A phenylalanine on a helix of the target, a flagellar FlaF family protein from Rhodospirillales, presents its ring to the binder amid a mix of aliphatic, polar and charged side chains. The binder is a 76-residue helical minibinder. All complexes described here are computer models, and every binding outcome is a prediction drawn from them rather than a measurement.

Target sequence: MAEADFDNLSSLEKDAFGLSRAAVLLDQARENDDAAALTNALNHNLEIWVAIRTFVSKEDNAVPADVRDNLLKLGQYVAEVTFKSAEGLSASDIASLVNINLQISEGLLEGAAS

Starting binder sequence: MSKRVSFAKLLEKYEDRIREILREYYGMSDEEIDRFIELLESEDVEIEVDEDGDSSENIREVFRFILLYLREFLRR

The two are predicted to dock like this:
Amino acid sequence: MAEADFDNLSSLEKDAFGLSRAAVLLDQARENDDAAALTNALNHNLEIWVAIRTFVSKEDNAVPADVRDNLLKLGQYVAEVTFKSAEGLSASDIASLVNINLQISEGLLEGAAS
Amino acid sequence: MSKRVSFAKLLEKYEDRIREILREYYGMSDEEIDRFIELLESEDVEIEVDEDGDSSENIREVFRFILLYLREFLRR
Repeated sequence: MAEADFDNLSSLEKDAFGLSRAAVLLDQARENDDAAALTNALNHNLEIWVAIRTFVSKEDNAVPADVRDNLLKLGQYVAEVTFKSAEGLSASDIASLVNINLQISEGLLEGAAS
Repeated sequence: MSKRVSFAKLLEKYEDRIREILREYYGMSDEEIDRFIELLESEDVEIEVDEDGDSSENIREVFRFILLYLREFLRR
């Protein structure tokens, strides 16, 4: 039922709320010291960023070049941290992912991509 | 007609649905939800909504606005 209120969102709004949700899940996994939840949250977050990369890499997207380049750089960082997790992540690494997600989420809702 | 409405008034009207989204979509515990709502009420947040309009749209406007405070909440 709660998800129904979000079903009619635009693609950008769904991405924004999805990024914020992923940030909360990452923070909770860290807070609870739950390794399985952290792995799931990291992989879920990476899937969101892969979708962002695919979108901004399309030839006909309307995303300004500096925004696209920044999103590609951030997505690469997300991938690097996610793969580093096999050897353990610091609280600082997880906090960086959370902050990145929340900053980009805010930008998408404010129309920063336009 | 849209107008600026305090978060506290919107909470009185939509409390069950707002808490359900925080619990089910964001996975927050009841303690976390209570702390987040307390943060939002302390900020004296006002949101532009049409109280006579669609409830789902009003709730989406609430969440568009309160997302701005999520970073402060998670880093406390």

That phenylalanine is target F17. In the starting model, binder helix 3 runs across it, from target D5 and L9 at one end to V24 and L102 at the other, while helix 1 meets the target's N-terminal region and the stretch from F17 to V24. All substitutions are in the binder. Each mutant is built on the running best, initially the starting design, and compared with it.

## Mutant 1: R60M, F63Y

Both substitutions lie in helix 3, where R60 rests against target L9 and F63 against target F17. The predicted effect is strongly negative, and the complex cannot be modeled reliably. Methionine removes a positive charge near an acidic part of the target, and tyrosine brings a hydroxyl toward a nonpolar patch. Either could be responsible.

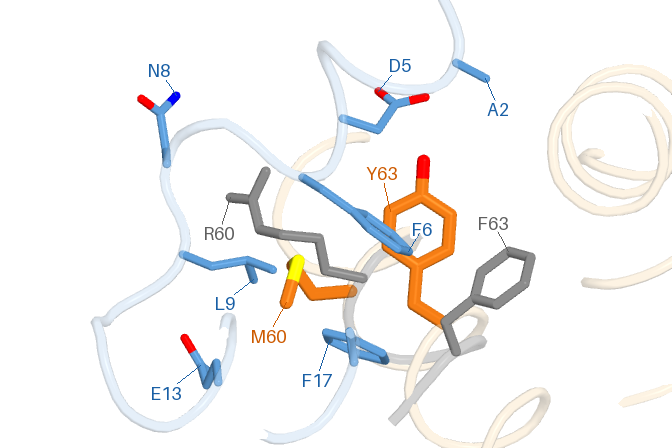
R60M and F63Y are overlaid on the earlier pose near target L9, E13 and F17, with old side chains in gray, new ones in orange and target residues in blue. These views use one predicted model apiece and draw its polar contacts as dashes; only those that persist from model to model count as bonds in the text.

## Mutant 2: R17E, R60A

R17 in helix 1 forms a salt bridge with target D5, and R60 contacts target L9. The mutant underperforms badly in silico and yields no dependable binding mode. Glutamate would face a like charge at D5, while alanine probably falls short of L9. Together they also make the binder more negative opposite an acidic surface.

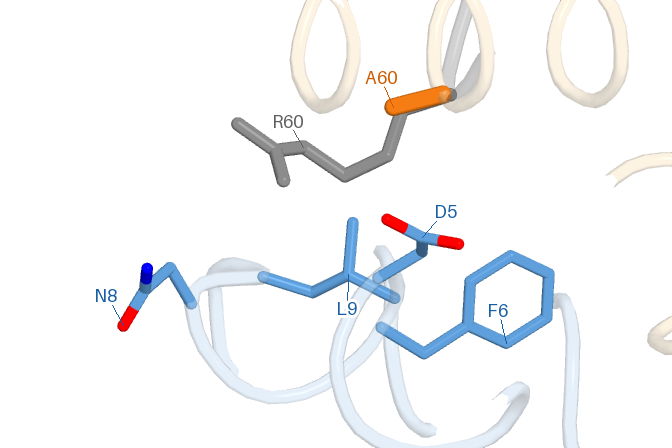
R60A is overlaid on the earlier pose near target D5, F6 and L9.

## Mutant 3: Y25F, S29T, F63M

Y25 in helix 1 lies against target F6, F17 and R21 and hydrogen-bonds to the backbone of F17 and G18. Loop residue S29 has no lasting contact, and F63 touches target F17. The combination is favored by the calculation and becomes the running best.

F25 gives up the hydroxyl's hydrogen bonds but keeps the nonpolar contacts and a backbone hydrogen bond to target R21. M63 still meets target F17, and T29 grazes target Q28. A plain ring and a flexible methionine may fit the target's aromatic patch more comfortably, although no single substitution can be credited.

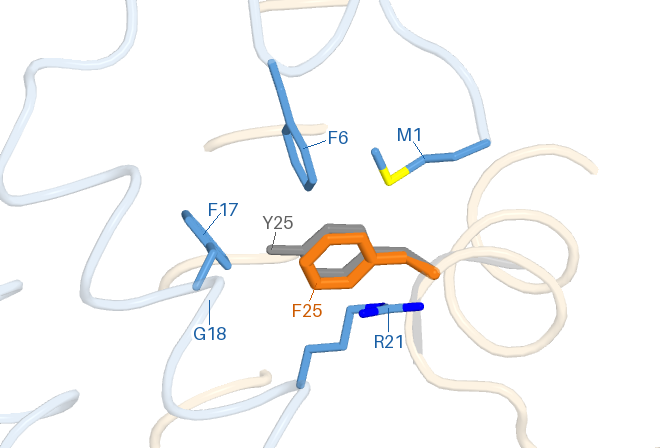
Y25F is shown with target F6, F17, G18 and R21.

## Mutant 4: S56N, R64Y, L70W

Along helix 3, S56 brushes target D5, R64 pairs with target E13 and contacts L109, and L70 sits against target V24 and L102. These substitutions are expected to reduce affinity sharply, and the placement of the binder becomes uncertain. Tyrosine cannot replace the salt bridge, and tryptophan may be too large for the space leucine fills.

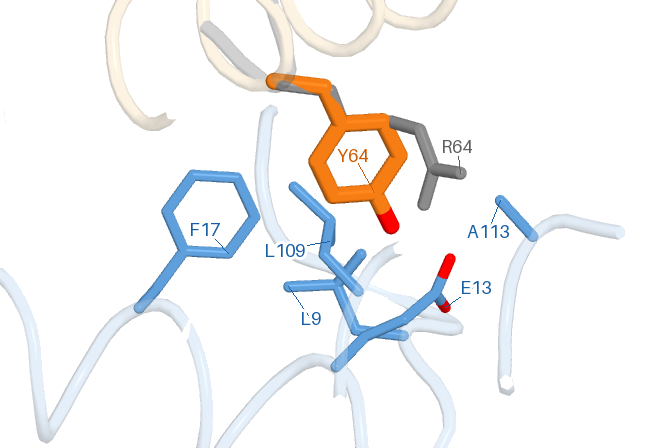
R64Y is overlaid on the earlier pose near target E13, F17 and L109.

## Mutant 5: R60L, L70W

Here the residues replaced are R60, beside target L9, and L70, beside target V24 and L102. The calculation strongly disfavors the pair and gives no trustworthy complex. Leucine could in principle suit L9, but it removes the charge at position 60. Because L70W also features in mutant 4, crowding at position 70 is an equally plausible cause.

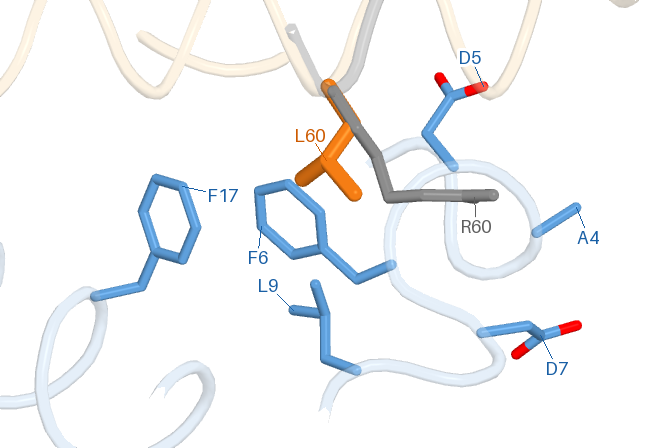
R60L is overlaid on the earlier pose near target D5, F6 and L9.

## Mutant 6: E24L, R60K

E24 in helix 1 makes no persistent contact with the target, whereas R60 touches target L9. The mutant underperforms the running best in silico. K60 keeps the L9 contact, L24 finds no partner, and binder I21 gains a contact with target F6. These contacts do not explain the decline, though an exposed leucine may be a liability.

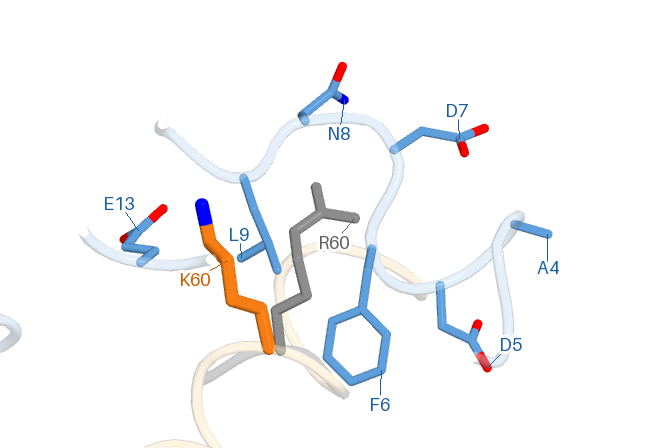
R60K is shown with target D5, L9 and E13.

## Mutant 7: R60K, L67V

R60 adjoins target L9, and L67 occupies the center of the interface, among target F17, S20, S105, E106 and L109. The predicted effect is positive, and both substitutions are carried into the new running best.

K60 retains L9 and adds a salt bridge with target E13. V67 reaches the same neighbors as leucine, and binder E20 gains a contact with target M1. Since K60 forms no such bridge in mutant 6, the smaller valine may let helix 3 settle into a position that permits it. The benefit can be assigned only to the pair.

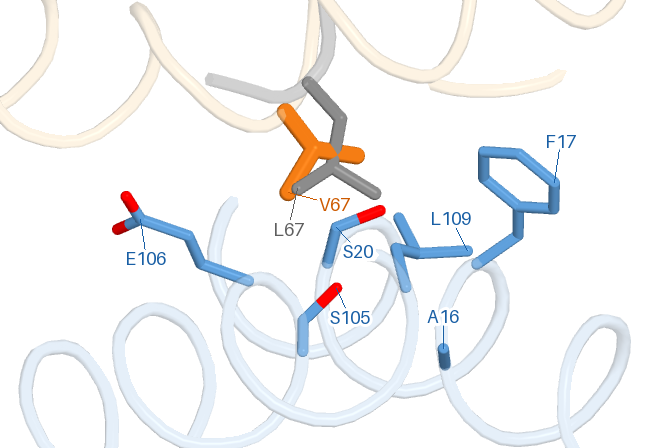
L67V is shown with target F17, S20, S105, E106 and L109.

## Mutant 8: E20I, V67N

E20 in helix 1 lies against target M1 and hydrogen-bonds to its backbone, while V67 fills the central site between target F17, S105 and L109. This mutant is disfavored by the calculation. I20 only skims target A2. N67 keeps F17 and L109 and forms hydrogen bonds with target S20 and S105, but these may not repay the cost of burying an amide where valine fits. The lost M1 contact could also contribute.

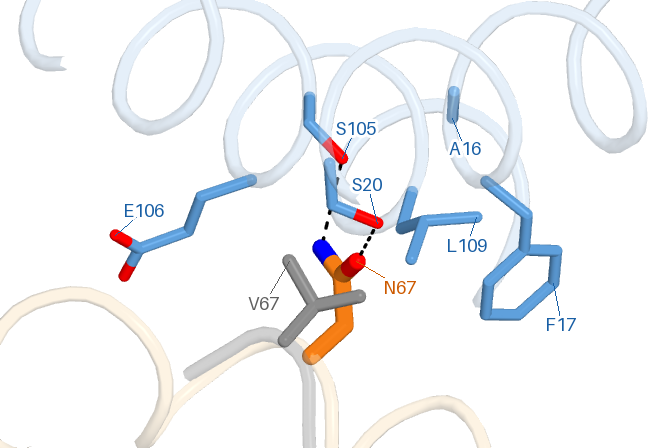
V67N is shown with target F17, S20, S105 and L109.

## Mutant 9: E20H, F25L

Both positions are in helix 1, with E20 engaging target M1 and F25 nestled against target F6, F17 and R21. A large reduction in affinity is expected, and no credible pose emerges. Leucine lacks the broad, flat face of phenylalanine and may leave the aromatic patch poorly covered, although the histidine's part cannot be separated.

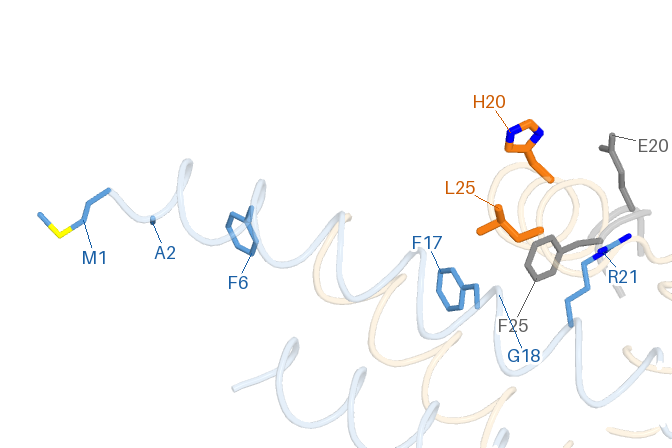
F25L and E20H are shown with target M1, F6, F17 and R21.

## Mutant 10: E20Q, I59T

E20 contacts target M1, and I59 in helix 3 leans on target D5. In silico, the mutant underperforms by a wide margin. Neither Q20 nor T59 maintains a contact, and binder M63 loses its contact with target F6. The smaller, more polar threonine may weaken support for the target's N-terminal region just as the hold on M1 is lost.

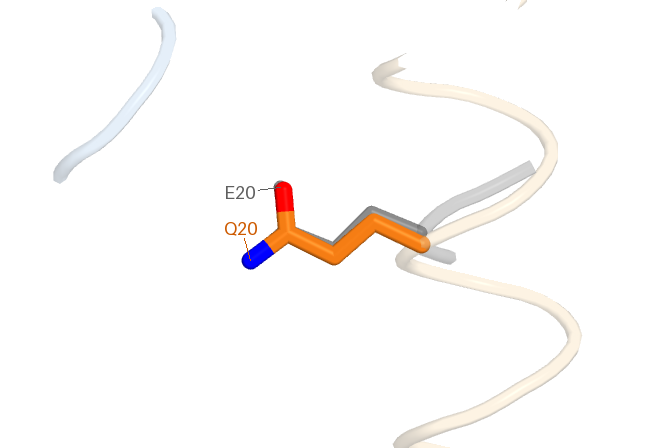
E20Q is shown with the earlier binder overlaid on the new pose and no target residue near enough to be drawn.

## Mutant 11: S56A, L70F, L74F

S56 has no stable partner in the running best. Further along helix 3, L70 contacts target V24 and L102, and L74 contacts target V24 and D27. The predicted effect is markedly negative.

F70 keeps the leucine's partners, F74 additionally reaches target V98 and L102, and A56 grazes target D5. Elsewhere, binder I21 gains target F6, but binder M63 loses it, and the hydrogen bond from binder E32 to target Q28 disappears. The larger rings may shift the binder, so that extra local contact comes at the expense of overall fit.

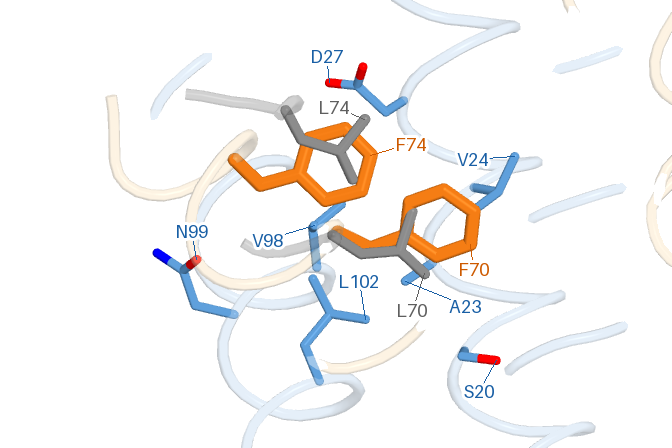
L70F and L74F are shown with target V24, D27, V98 and L102.

## Mutant 12: F25Y, R71K

F25 covers target F6, F17 and R21, while R71 in helix 3 lies along target L102 and Q103 and forms a salt bridge with E106. The mutant is heavily disfavored by the calculation, which leaves its binding mode unresolved. Tyrosine at position 25 is compatible with the starting complex, so some suspicion falls on K71. Lysine keeps the charge but may lack the reach and flat guanidinium group needed here.

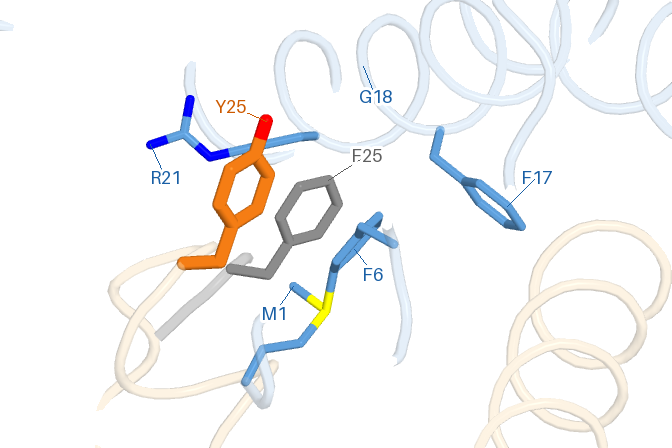
F25Y is overlaid on the earlier pose near target F6, F17, G18 and R21.

## Mutant 13: R17K, K60I, R71F

R17, K60 and R71 form salt bridges with target D5, E13 and E106, respectively. Changing them together is expected to reduce affinity greatly, and the model offers no reliable arrangement of the chains. Isoleucine and phenylalanine cannot pair with carboxylates, and lysine shortens the reach toward D5. Lost charge complementarity is the likely reason.

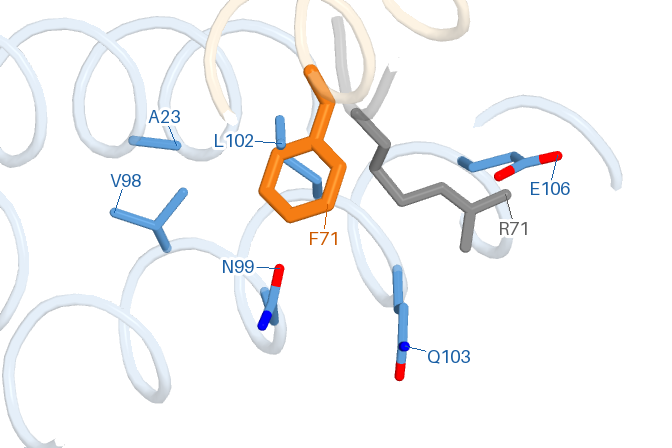
R71F is overlaid on the earlier pose near target L102, Q103 and E106.

## Mutant 14: M28S, S56N, L74H

Loop residue M28 lightly touches target Q28, S56 is largely free of the target, and L74 rests on target V24 and D27. The mutant underperforms severely in silico, with no well-defined complex. Histidine may be a poor partner for V24, and the other substitutions could disturb the binder's own structure, but their shares remain unknown.

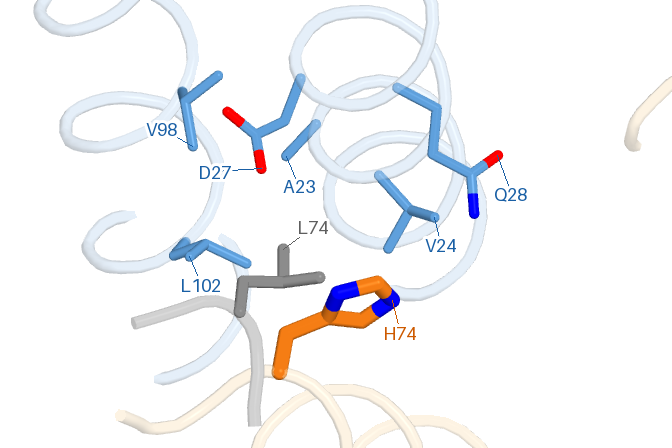
L74H is shown with target V24, D27, V98 and L102.

## Mutant 15: E24D, M63Q

E24 makes glancing contact with target M1, and M63 lies against target F6 and F17. The predicted effect is negative. Q63 retains only F17 and D24 is out of contact, while binder E20 no longer rests against target M1 nor binder I59 against target D5. Glutamine resembles methionine in length, but its amide probably suits the rings less well, which may loosen this end of the interface.

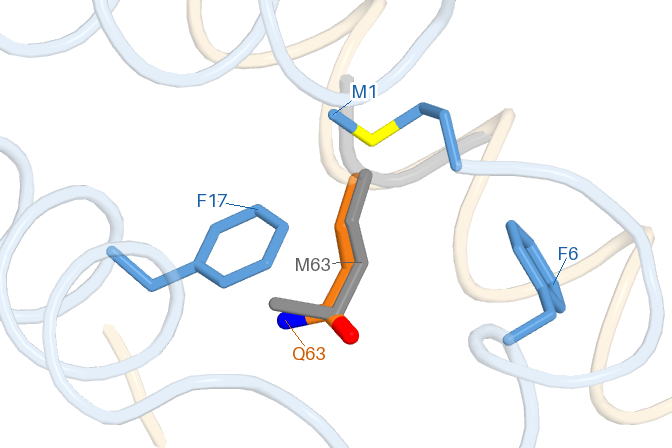
M63Q is shown with target M1, F6 and F17.

## Mutant 16: R17I, E20F, L70H

R17 pairs with target D5, E20 engages target M1, and L70 contacts target V24 and L102. The calculation disfavors this mutant strongly and cannot place it with any certainty. Isoleucine forfeits the salt bridge, and histidine puts a polar ring against aliphatic side chains, so both ends of the interface may suffer.

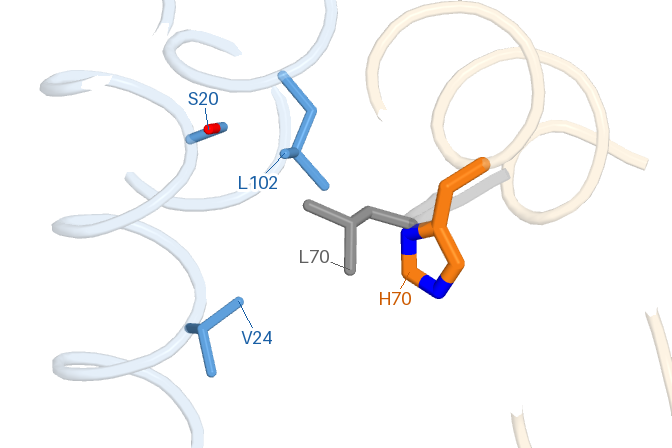
L70H is overlaid on the earlier pose near target S20, V24 and L102.

## Mutant 17: E20L, E32T

E20 hydrogen-bonds to the backbone of target M1, and E32 in helix 2 hydrogen-bonds to target Q28. The predicted effect is essentially neutral, and the running best is retained.

Both hydrogen bonds vanish, although L20 still touches M1. Binder I21 gains target F6, and binder V67 loses target S105. These peripheral hydrogen bonds therefore appear dispensable, which suggests, without proving it, that V67N, F25L and I59T matter more than their position 20 partners in mutants 8 to 10.

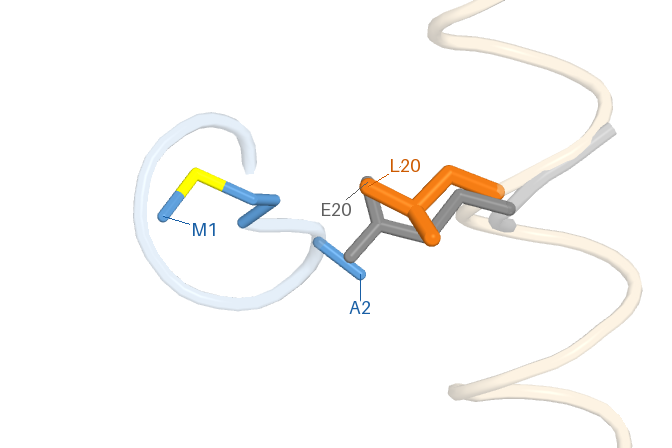
E20L is shown with target M1 and A2.

## Mutant 18: R64H, V67A, L74V

R64 forms a salt bridge with target E13, hydrogen-bonds to the backbone of L109 and touches A113. V67 occupies the central site, and L74 meets target V24 and D27. The mutant is expected to reduce affinity substantially, and its pose is indeterminate. Every substitution shortens a contacting side chain of helix 3, probably leaving gaps, and the mostly uncharged histidine is a weak partner for E13.

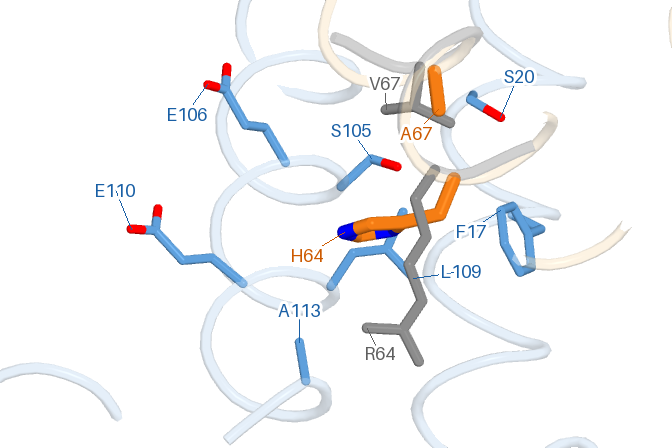
V67A and R64H are overlaid on the earlier pose near target F17, S105, L109 and A113.

## The design and its interface

The overall best is mutant 7, which carries Y25F, S29T, R60K, F63M and L67V. It far outperforms the starting design in silico, and its interface is modeled with confidence.

Final binder sequence: MSKRVSFAKLLEKYEDRIREILREFYGMTDEEIDRFIELLESEDVEIEVDEDGDSSENIKEVMRFIVLYLREFLRR

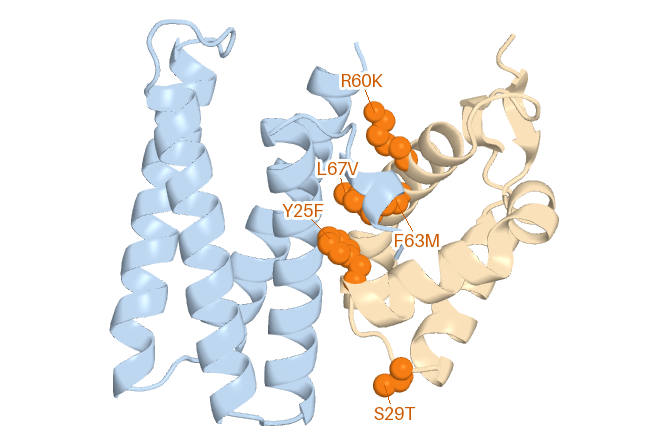
The final complex is shown with the target in pale blue, the binder in pale orange and side chains that differ from the start as orange spheres.

The predictions favor a closely fitted nonpolar center flanked by positive charges, although each preference is inferred from substitutions made in combination. On the binder, they favor an aromatic ring at position 25 and methionine at 63 against target F6 and F17, a compact valine at 67 between target F17 and L109, and leucines at 70 and 74 over target V24. Binder I59 rests on target D5, and the unvaried Y26 hydrogen-bonds to target S20.

Around this center, the models favor binder R17 opposite target D5, K60 and R64 opposite E13, and R71 opposite E106. The hydrogen bonds of binder positions 20 and 32 seem optional. The calculation argues against removing the basic side chains, placing polar groups at 59, 63 or 67, introducing rings at 70 or 74, and trimming several helix 3 contacts at once.